# Nanobody design review: a Pseudanabaena KH domain-containing protein

The target is a KH domain-containing protein from unclassified Pseudanabaena.

Target sequence: MPDYLALVKFLIEPLLDKPSALSLDCEKNSAGDRLRVRIAFDALDKGRVLGRYGRTIQAIRTVVTTAAQSANQVVHLDVYDPNPTEKHLNRENSEEPRSRSRSAPPPKRKSIE

Starting nanobody (numbered sequentially, like the target): QVQLQESGGGLVEAGGSLRLSCLGSGLTDSLYNMGWFRQAPGKEREFVASINRRGSRTNYADSVKGRFTISRDNAKNTVYLQMSSLKPEDTAVYYCAGVYFPLTIVWGQGTQVTVSS

Predicted structure:
């Protein structure tokens, strides 16, 4: 396992109210020079991990990217929020789903032109 | 502003034990996680162990579980790594690390541990 999982855990786990819910995994491409680290945590910890205006998660990305440069790798962090909603789905987007196409968890997309 | 200094490294035979110390100076109360990483020649720096500020939560890499113990003495601003049952593959430079103000990592300069077979 690349050290990136341990580094991410070292940075994030102390911020969490529910550290036991932290889930990390890493996927590497066929060439081995690009990695994707997926991060999931209890939805109640979302604000702690993201930080105001996303500043905390961006700082985490910066630390990890710097470490990756030293190893000649490119690492992408995906922070997964299984319940992005919050209390307000204003606008009747509920009527229609065009609003969820941005960051929705797409089952799988057909190619379109 | 926070500085970390490791000590206790050296040469030891396989099966032996060694205790590393990491002395903090400066505003060490602001460190909310501390730990040890190591880097062998030609390899990536890897996590070894961590301990939170109160000492109530520790984590270990699978490769060292049961053999290494991290602890801390806040009165002395020191974190320890007790290493036992050492193997040649534990040979590395060991670095102390701390995190404060959520994502500033401070590193020590490293101490060499060499385990001979």
């Amino acid at each position: 396992m690349p050290d990136y999982l341990a580094l991410v855990k070292f940075l994030i786990e102390p911020l969490l109210d529910k550290p036991s819910a932290l889930s990390l995994d890493c996927e590497k491409n066929s060439a081995g020079d690009r990695l994707r680290v997926r991060i999931a945590f209890d939805a109640l910890d979302k604000g702690r991990v993201l930080g105001r205006y996303g500043r905390t998660i961006q700082a985490i990305r910066t630390v990890v990217t710097t470490a990756a440069q030293s190893a000649n790798q490119v690492v992408h962090l995906d922070v997964y929020d299984p319940n992005p909603t919050e209390k307000h789905l204003n606008r009747e987007n509920s009527e229609e789903p065009r609003s969820r196409s941005r960051s929705a968890p797409p089952p799988k997309r057909k190619s379109i032109e | 502003q926070v500085q970390l200094q490791e000590s206790g490294g050296g040469l030891v035979e396989a099966g032996g034990s060694l205790r590393l110390s990491c002395l903090g100076s400066g505003l060490t109360d602001s460190l909310y996680n501390m730990g040890w990483f190591r880097q062998a020649p030609g390899k990536e720096r890897e996590f070894v162990a961590s301990i939170n500020r109160r000492g109530s939560r520790t984590n270990y890499a699978d490769s060292v579980k049961g053999r290494f113990t991290i602890s801390r003495d806040n009165a002395k601003n020191t974190v320890y790594l007790q290493m036992s049952s050492l193997k040649p593959e534990d040979t590395a430079v060991y670095y102390c690390a701390g995190v404060y103000f959520p994502l500033t990592i401070v590193w020590g300069q490293g101490t060499q541990v060499t385990v001979s077979s």

All structures and binding outcomes here are computed predictions, not measurements.

## CDR1 beside target Pro14

The first candidate, p.Tyr32His, replaces a binder tyrosine that rests on target Pro14 and Leu15. Put simply, the binder is predicted to stick just as before, and the starting design remains the current lead. Histidine keeps only the Pro14 contact, which suggests that reaching Leu15 from here adds little.

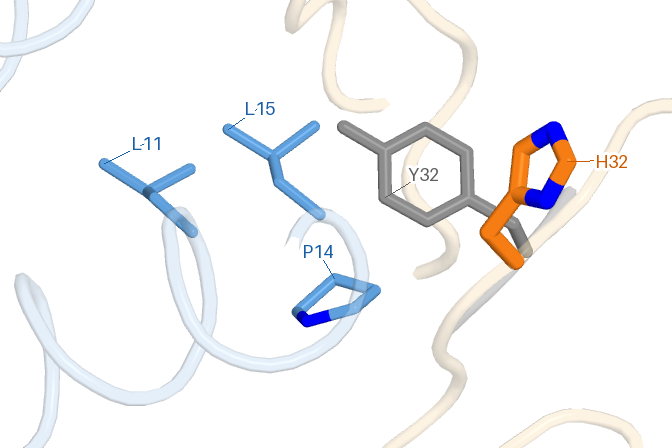
Binder p.Tyr32His near target Leu11, Pro14 and Leu15, with the old side chain gray, the new one orange and target residues blue. These views use one predicted model apiece and draw its polar contacts as dashes; some don't hold up in repeat predictions, and the text doesn't count them.

Next door, binder Asn33 hydrogen-bonds to the backbone of target Phe10 and lies against Phe10 and Pro14. The p.Asn33Tyr replacement renders the binder far less potent in the prediction and is dropped. No reliable binding arrangement emerges. A large ring probably cannot fit where the short amide reaches the backbone.

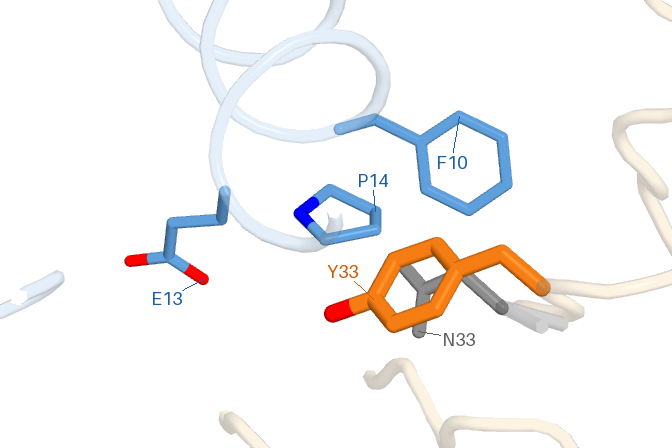
Binder p.Asn33Tyr with target Phe10, Glu13 and Pro14.

The p.Asn33Pro variant changes the same hydrogen-bonding residue. It shows much poorer predicted binding, so Asn33 stays. The model again cannot place the binder confidently. Proline is compact but cannot donate a hydrogen bond, and it may also distort the loop.

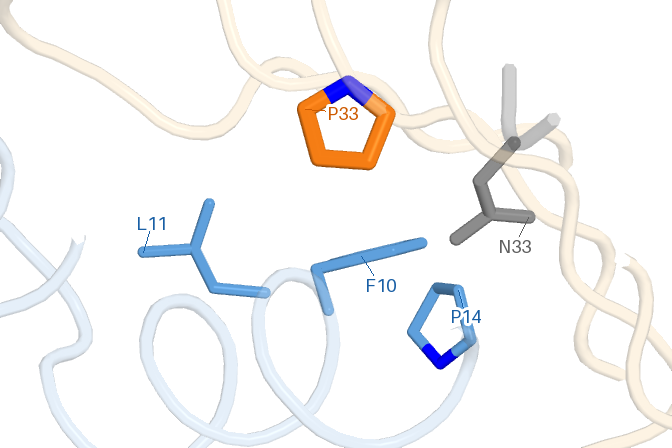
Binder p.Asn33Pro with target Phe10, Leu11 and Pro14.

With p.Tyr32Asn, a small amide replaces the ring lying on target Pro14 and Leu15. This variant is predicted to perform on par with the current lead, which is retained. Like histidine, asparagine touches only Pro14, so an aromatic ring appears dispensable here.

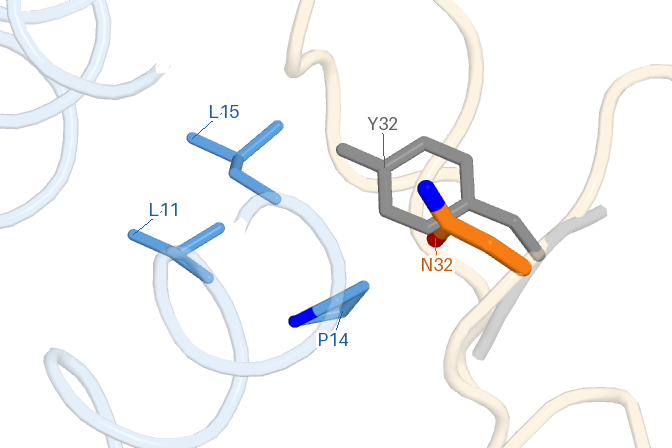
Binder p.Tyr32Asn with target Leu11, Pro14 and Leu15.

## CDR3 and the hydrophobic patch

The p.Leu103Met replacement alters a binder residue nestled against target Leu11, Thr56, Ala59 and Ile60. Modelled recognition of the target is better, and this becomes the current lead. Methionine keeps Leu11, Ala59 and Ile60 while trading Thr56 for Leu15, and binder Glu44 picks up a contact with target Met1. A longer, flexible side chain plausibly fits this nonpolar patch between helices better than branched leucine.

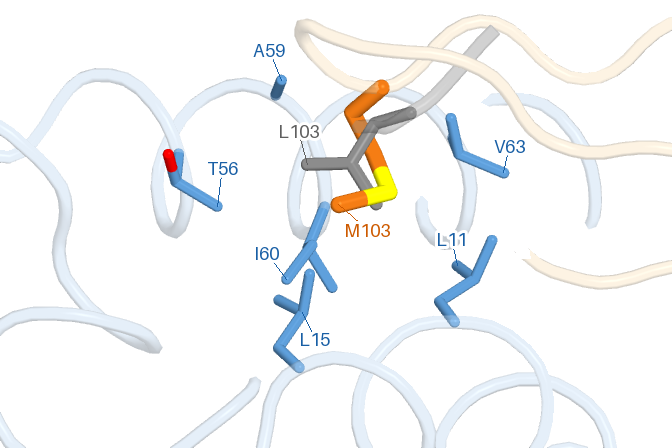
Binder p.Leu103Met among target Leu11, Leu15, Thr56, Ala59, Ile60 and Val63.

Binder Pro102, replaced in p.Pro102Ser, only grazes target Thr56 and Ala59. The change is predicted to help binding and joins Met103 in the current lead. Serine itself just brushes Ala59, but the binder shifts. Its Tyr32 reaches target Leu11, Phe101 meets target Leu15, and Arg57 hydrogen-bonds to the target's Leu16 backbone. Binder Arg57 and Ala97 lose contact with target Glu13 and Phe10, respectively. The benefit is probably indirect, with a less constrained loop letting other residues settle.

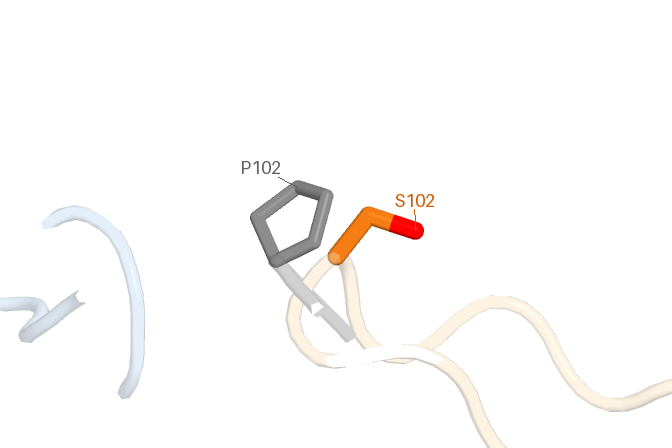
Binder p.Pro102Ser, with no target residue close enough to be drawn.

## CDR2 and the loops around target Phe10

In p.Ser50Thr, a methyl group is added to a binder serine that sits against target Phe10. The replacement is expected to make the binder stick far less tightly, and it is not kept. Threonine still touches Phe10, but the binder moves: Tyr32 leaves target Leu11 while Met103 makes contact with target Leu15. The space beside Phe10 may be too tight for even one branch.

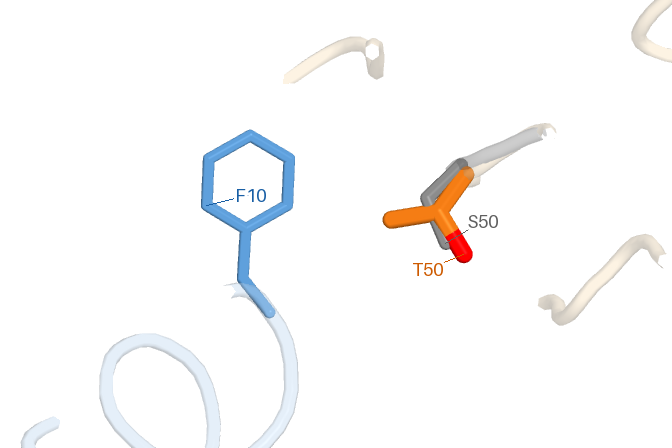
Binder p.Ser50Thr beside target Phe10.

In CDR3, p.Ser102Leu enlarges the serine that skims target Ala59. This renders the binder much less potent in the model, so Ser102 stays. Leucine makes no more contact than serine, and a shift undoes the binder's Tyr32, Arg57 and Phe101 interactions with target Leu11, Leu16 and Leu15, respectively. Taken with proline, this suggests that a small polar residue best supports the loop's placement.

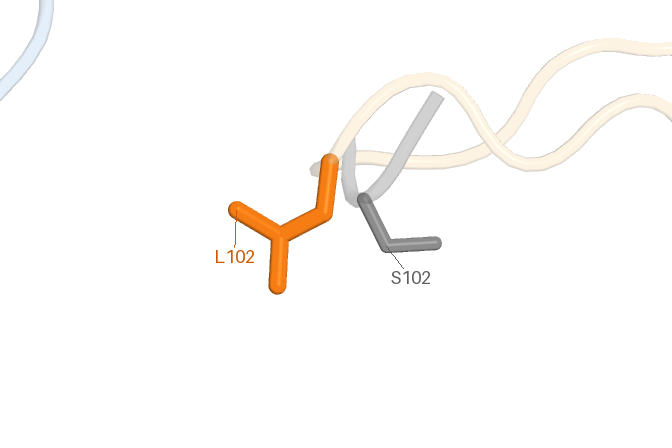
Binder p.Ser102Leu, with no target residue near enough to appear.

The p.Ser50Gly candidate removes the small side chain touching target Phe10. It shows far poorer predicted binding and is set aside. Glycine hardly reaches Phe10, and the binder repositions, bringing its Phe37, Phe47 and Met103 onto target Leu7, Phe10 and Leu15. In exchange, binder Tyr32 leaves target Leu11, and Arg57 and Asn59 lose hydrogen bonds to target Leu16 and Glu13. Serine seems to act as a spacer that can neither grow nor shrink.

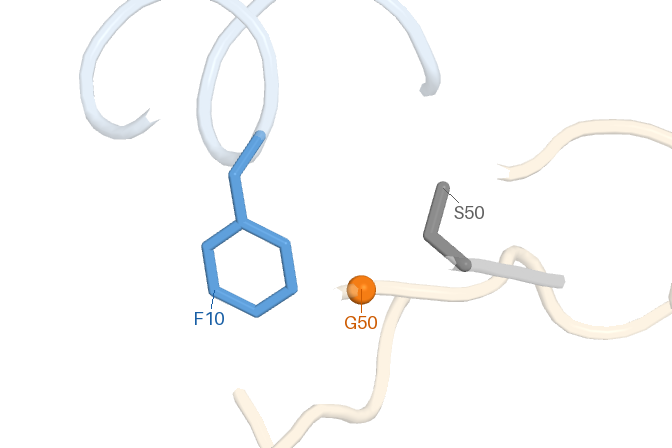
Binder p.Ser50Gly beside target Phe10.

The p.Asn33Gly candidate removes the amide that bonds to the target's Phe10 backbone and contacts Pro14. It is predicted to perform far worse than the current lead, which stands. The binder shifts, and glycine retains only a faint contact with Pro14. Since large, rigid and minimal replacements all fare badly, the asparagine's hydrogen bond and close fit are the likely requirement.

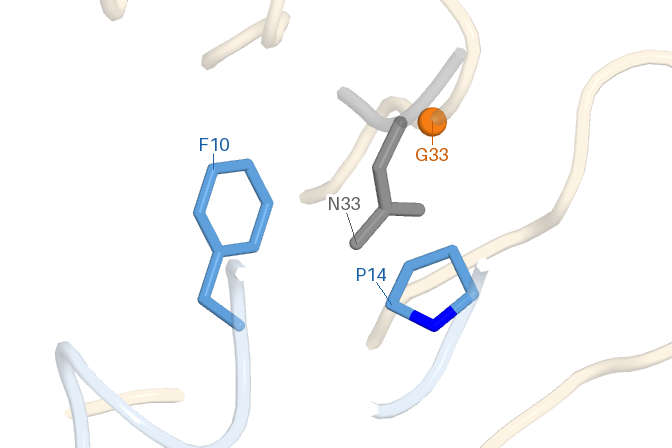
Binder p.Asn33Gly with target Phe10 and Pro14.

Binder Arg57 hydrogen-bonds to the backbone of target Leu16 and leans on Pro19. In the p.Arg57Tyr variant, computed recognition is poorer, so arginine is kept. Tyrosine gives up both interactions and instead lies against target Glu13, hydrogen-bonding to it. A long, positively charged side chain probably suits this edge better, with target Glu13 and Asp17 nearby.

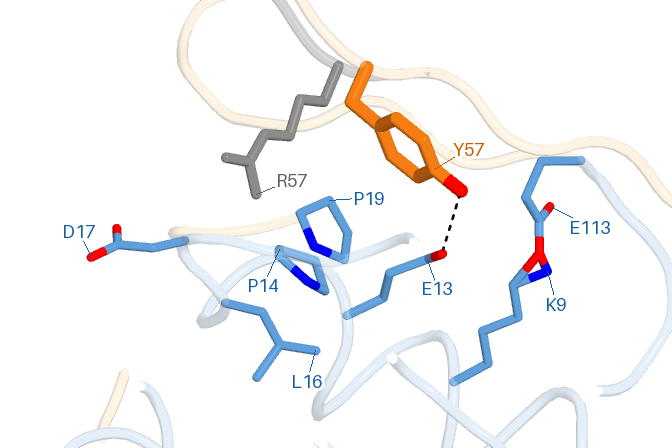
Binder p.Arg57Tyr with target residues including Glu13, Leu16, Asp17 and Pro19.

The p.Ser50Val change puts a branched nonpolar group in place of the serine adjoining target Phe10. It is predicted to hurt binding badly and is discarded. No dependable complex is modelled. Valine resembles threonine in shape and lacks the hydroxyl, so crowding is again plausible, perhaps compounded by lost polarity.

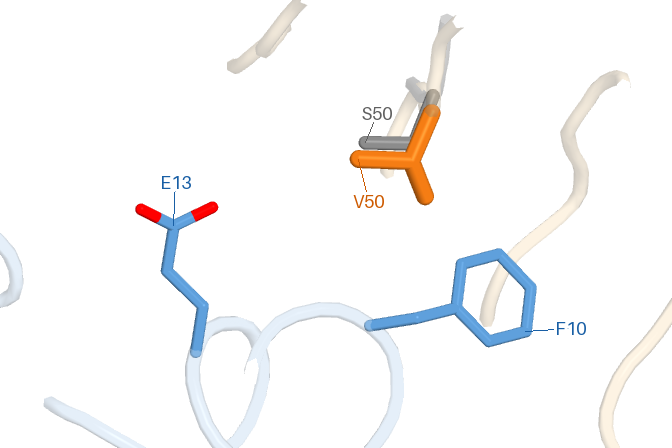
Binder p.Ser50Val with target Phe10 and Glu13.

## CDR1 along target Leu11, Pro14 and Leu15

In the current lead, binder Tyr32 touches target Leu11, Pro14 and Leu15 and hydrogen-bonds to the Leu11 backbone. The p.Tyr32Trp replacement is expected to make the binder stick less tightly, and it is not adopted. Tryptophan keeps only Pro14. The binder shifts, with Arg57 losing its bond to target Leu16 and Met103 reaching target Leu15. The double ring may be too bulky to sit comfortably here.

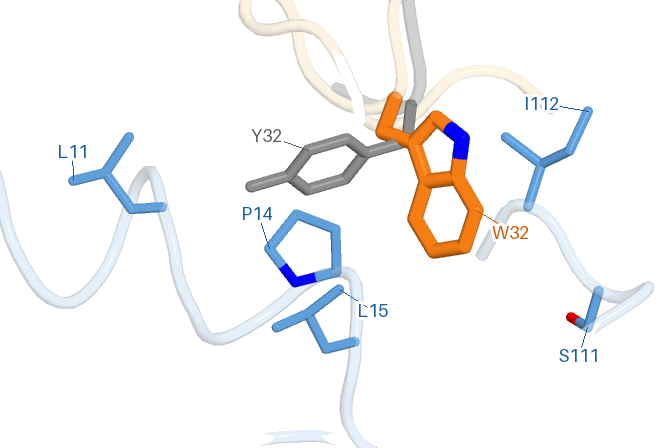
Binder p.Tyr32Trp with target residues including Leu11, Pro14 and Leu15.

With p.Tyr32Leu, an aliphatic side chain replaces that same tyrosine, its backbone hydrogen bond included. This renders the binder more potent in the prediction, and Leu32 enters the current lead. Leucine also touches only target Pro14, so its own contacts do not explain the gain. Binder Arg57 exchanges its bond to target Leu16 for packing and a salt bridge with Glu13, and Met103 contacts target Leu15. A moderately sized nonpolar residue may suit Pro14 while allowing these adjustments.

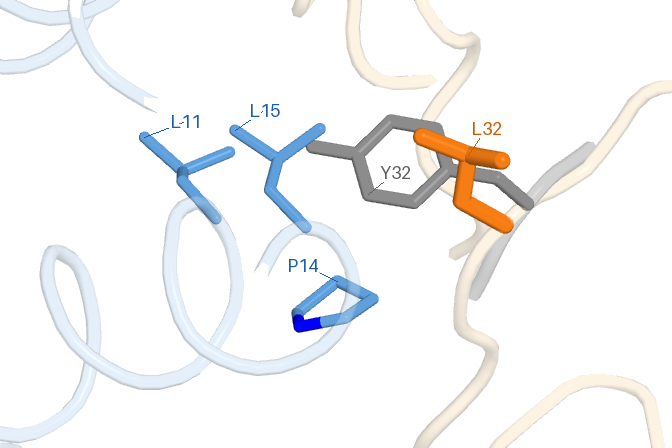
Binder p.Tyr32Leu with target Leu11, Pro14 and Leu15.

## Binder residues facing target Lys9 to Glu13

The p.Gly35Tyr candidate adds a ring where the binder's glycine only just meets target Phe10. It shows much poorer predicted binding, leaving the current lead unchanged. The model finds no convincing placement. Having no side chain at position 35 probably leaves room for Phe10, and tyrosine would occupy that room.

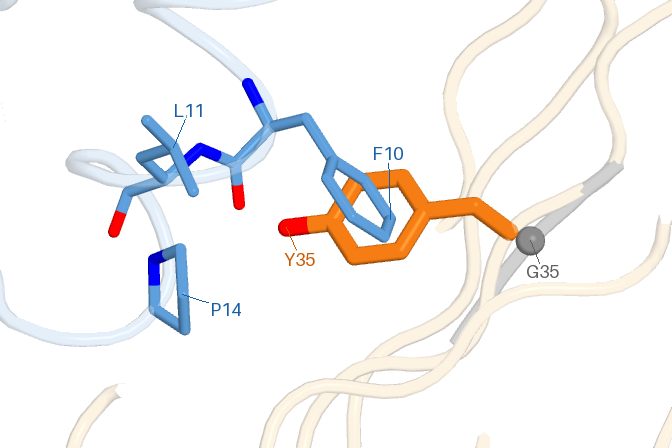
Binder p.Gly35Tyr laid onto the earlier design's pose, with target Phe10, Leu11 and Pro14.

Binder Val99 in CDR3 sits against target Phe10 and Leu11. The p.Val99Trp variant is predicted to perform far worse than the current lead and is not carried forward. Its position on the target is uncertain. Tryptophan preserves hydrophobicity but is likely too large for a space that valine already fills.

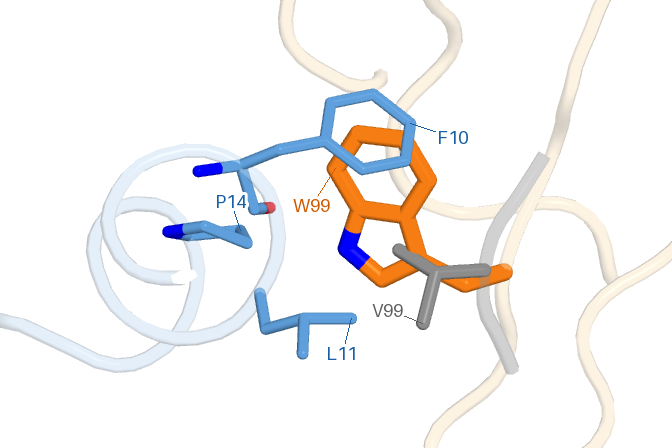
Binder p.Val99Trp laid onto the earlier design's pose, with target Phe10, Leu11 and Pro14.

Binder Asn59 in CDR2 hydrogen-bonds to target Lys9 and Glu13. In the p.Asn59His variant, modelled recognition is far poorer, so asparagine stays. Histidine bonds to both residues and also presses against them, so the contacts do not account for the loss. The ring may impose a less favorable geometry than the amide.

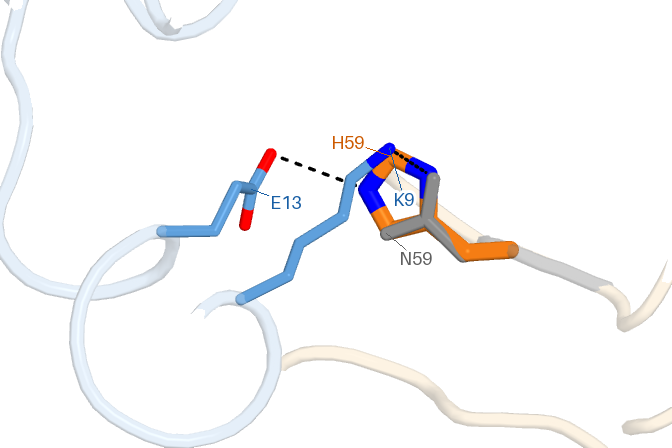
Binder p.Asn59His with target Lys9 and Glu13.

The p.Gly35Asp change introduces a carboxylate at the glycine bordering target Phe10. It is predicted to hurt binding severely, and Gly35 is retained. As with tyrosine, no trustworthy complex emerges. Added bulk could explain both results, and burying a charge beside an aromatic ring would be a further cost.

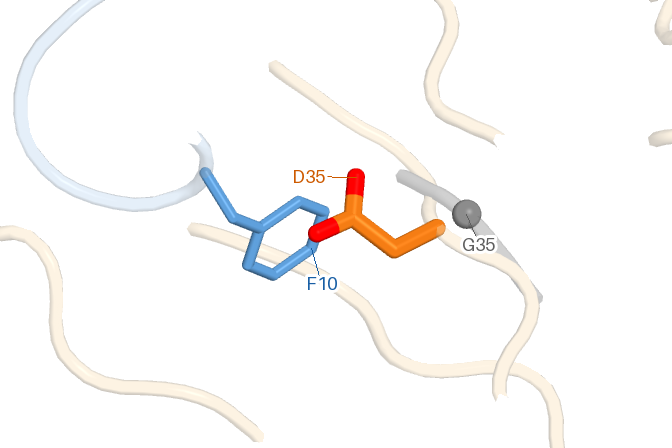
Binder p.Gly35Asp laid onto the earlier design's pose, beside target Phe10.

## What the target wants from a binder

The best design overall is p.Tyr32Leu/p.Pro102Ser/p.Leu103Met. It is predicted to bind far better than the starting nanobody, with a confidently modelled interface.

Final sequence: QVQLQESGGGLVEAGGSLRLSCLGSGLTDSLLNMGWFRQAPGKEREFVASINRRGSRTNYADSVKGRFTISRDNAKNTVYLQMSSLKPEDTAVYYCAGVYFSMTIVWGQGTQVTVSS

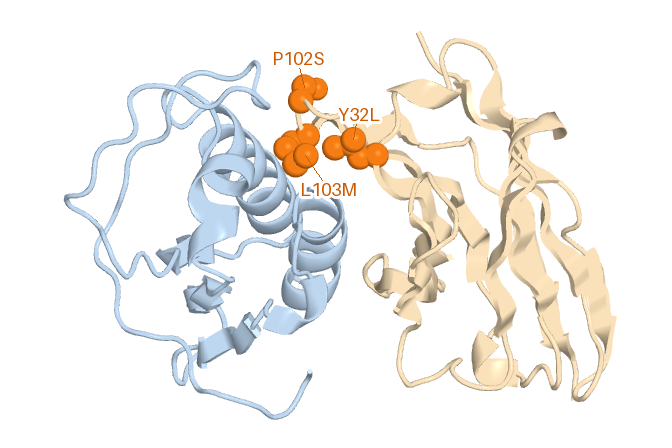
The final complex, with the target pale blue, the binder pale orange and the side chains that differ from the start as orange spheres.

The predictions favor a close fit around target Phe10, formed by binder Asn33, Phe37, Ser50 and Val99, with Gly35 leaving space. Asn33 supplies a backbone hydrogen bond, Ser50 appears finely matched in size, and Val99 provides compact nonpolar packing.

On the patch made by target Leu11, Leu15, Ala59 and Ile60, they favor flexible, hydrophobic methionine at binder position 103, beside a small polar serine at 102. Binder Phe101 and Ile105 add contacts with target Leu15 and Leu11, though neither is varied here. Against target Pro14, leucine is the preferred residue at binder position 32.

At the polar edge, they favor binder Asn59 bonding to target Lys9 and Glu13, and positively charged Arg57 pairing with Glu13.

The replacements to avoid, by these predictions, are those that crowd target Phe10 from binder positions 35, 50 or 99, remove the Asn33 amide or the Ser50 side chain, place tryptophan at 32 or leucine at 102, or introduce rings at 57 or 59. Extra contacts alone are a poor guide, and the fit of the whole interface appears to matter more.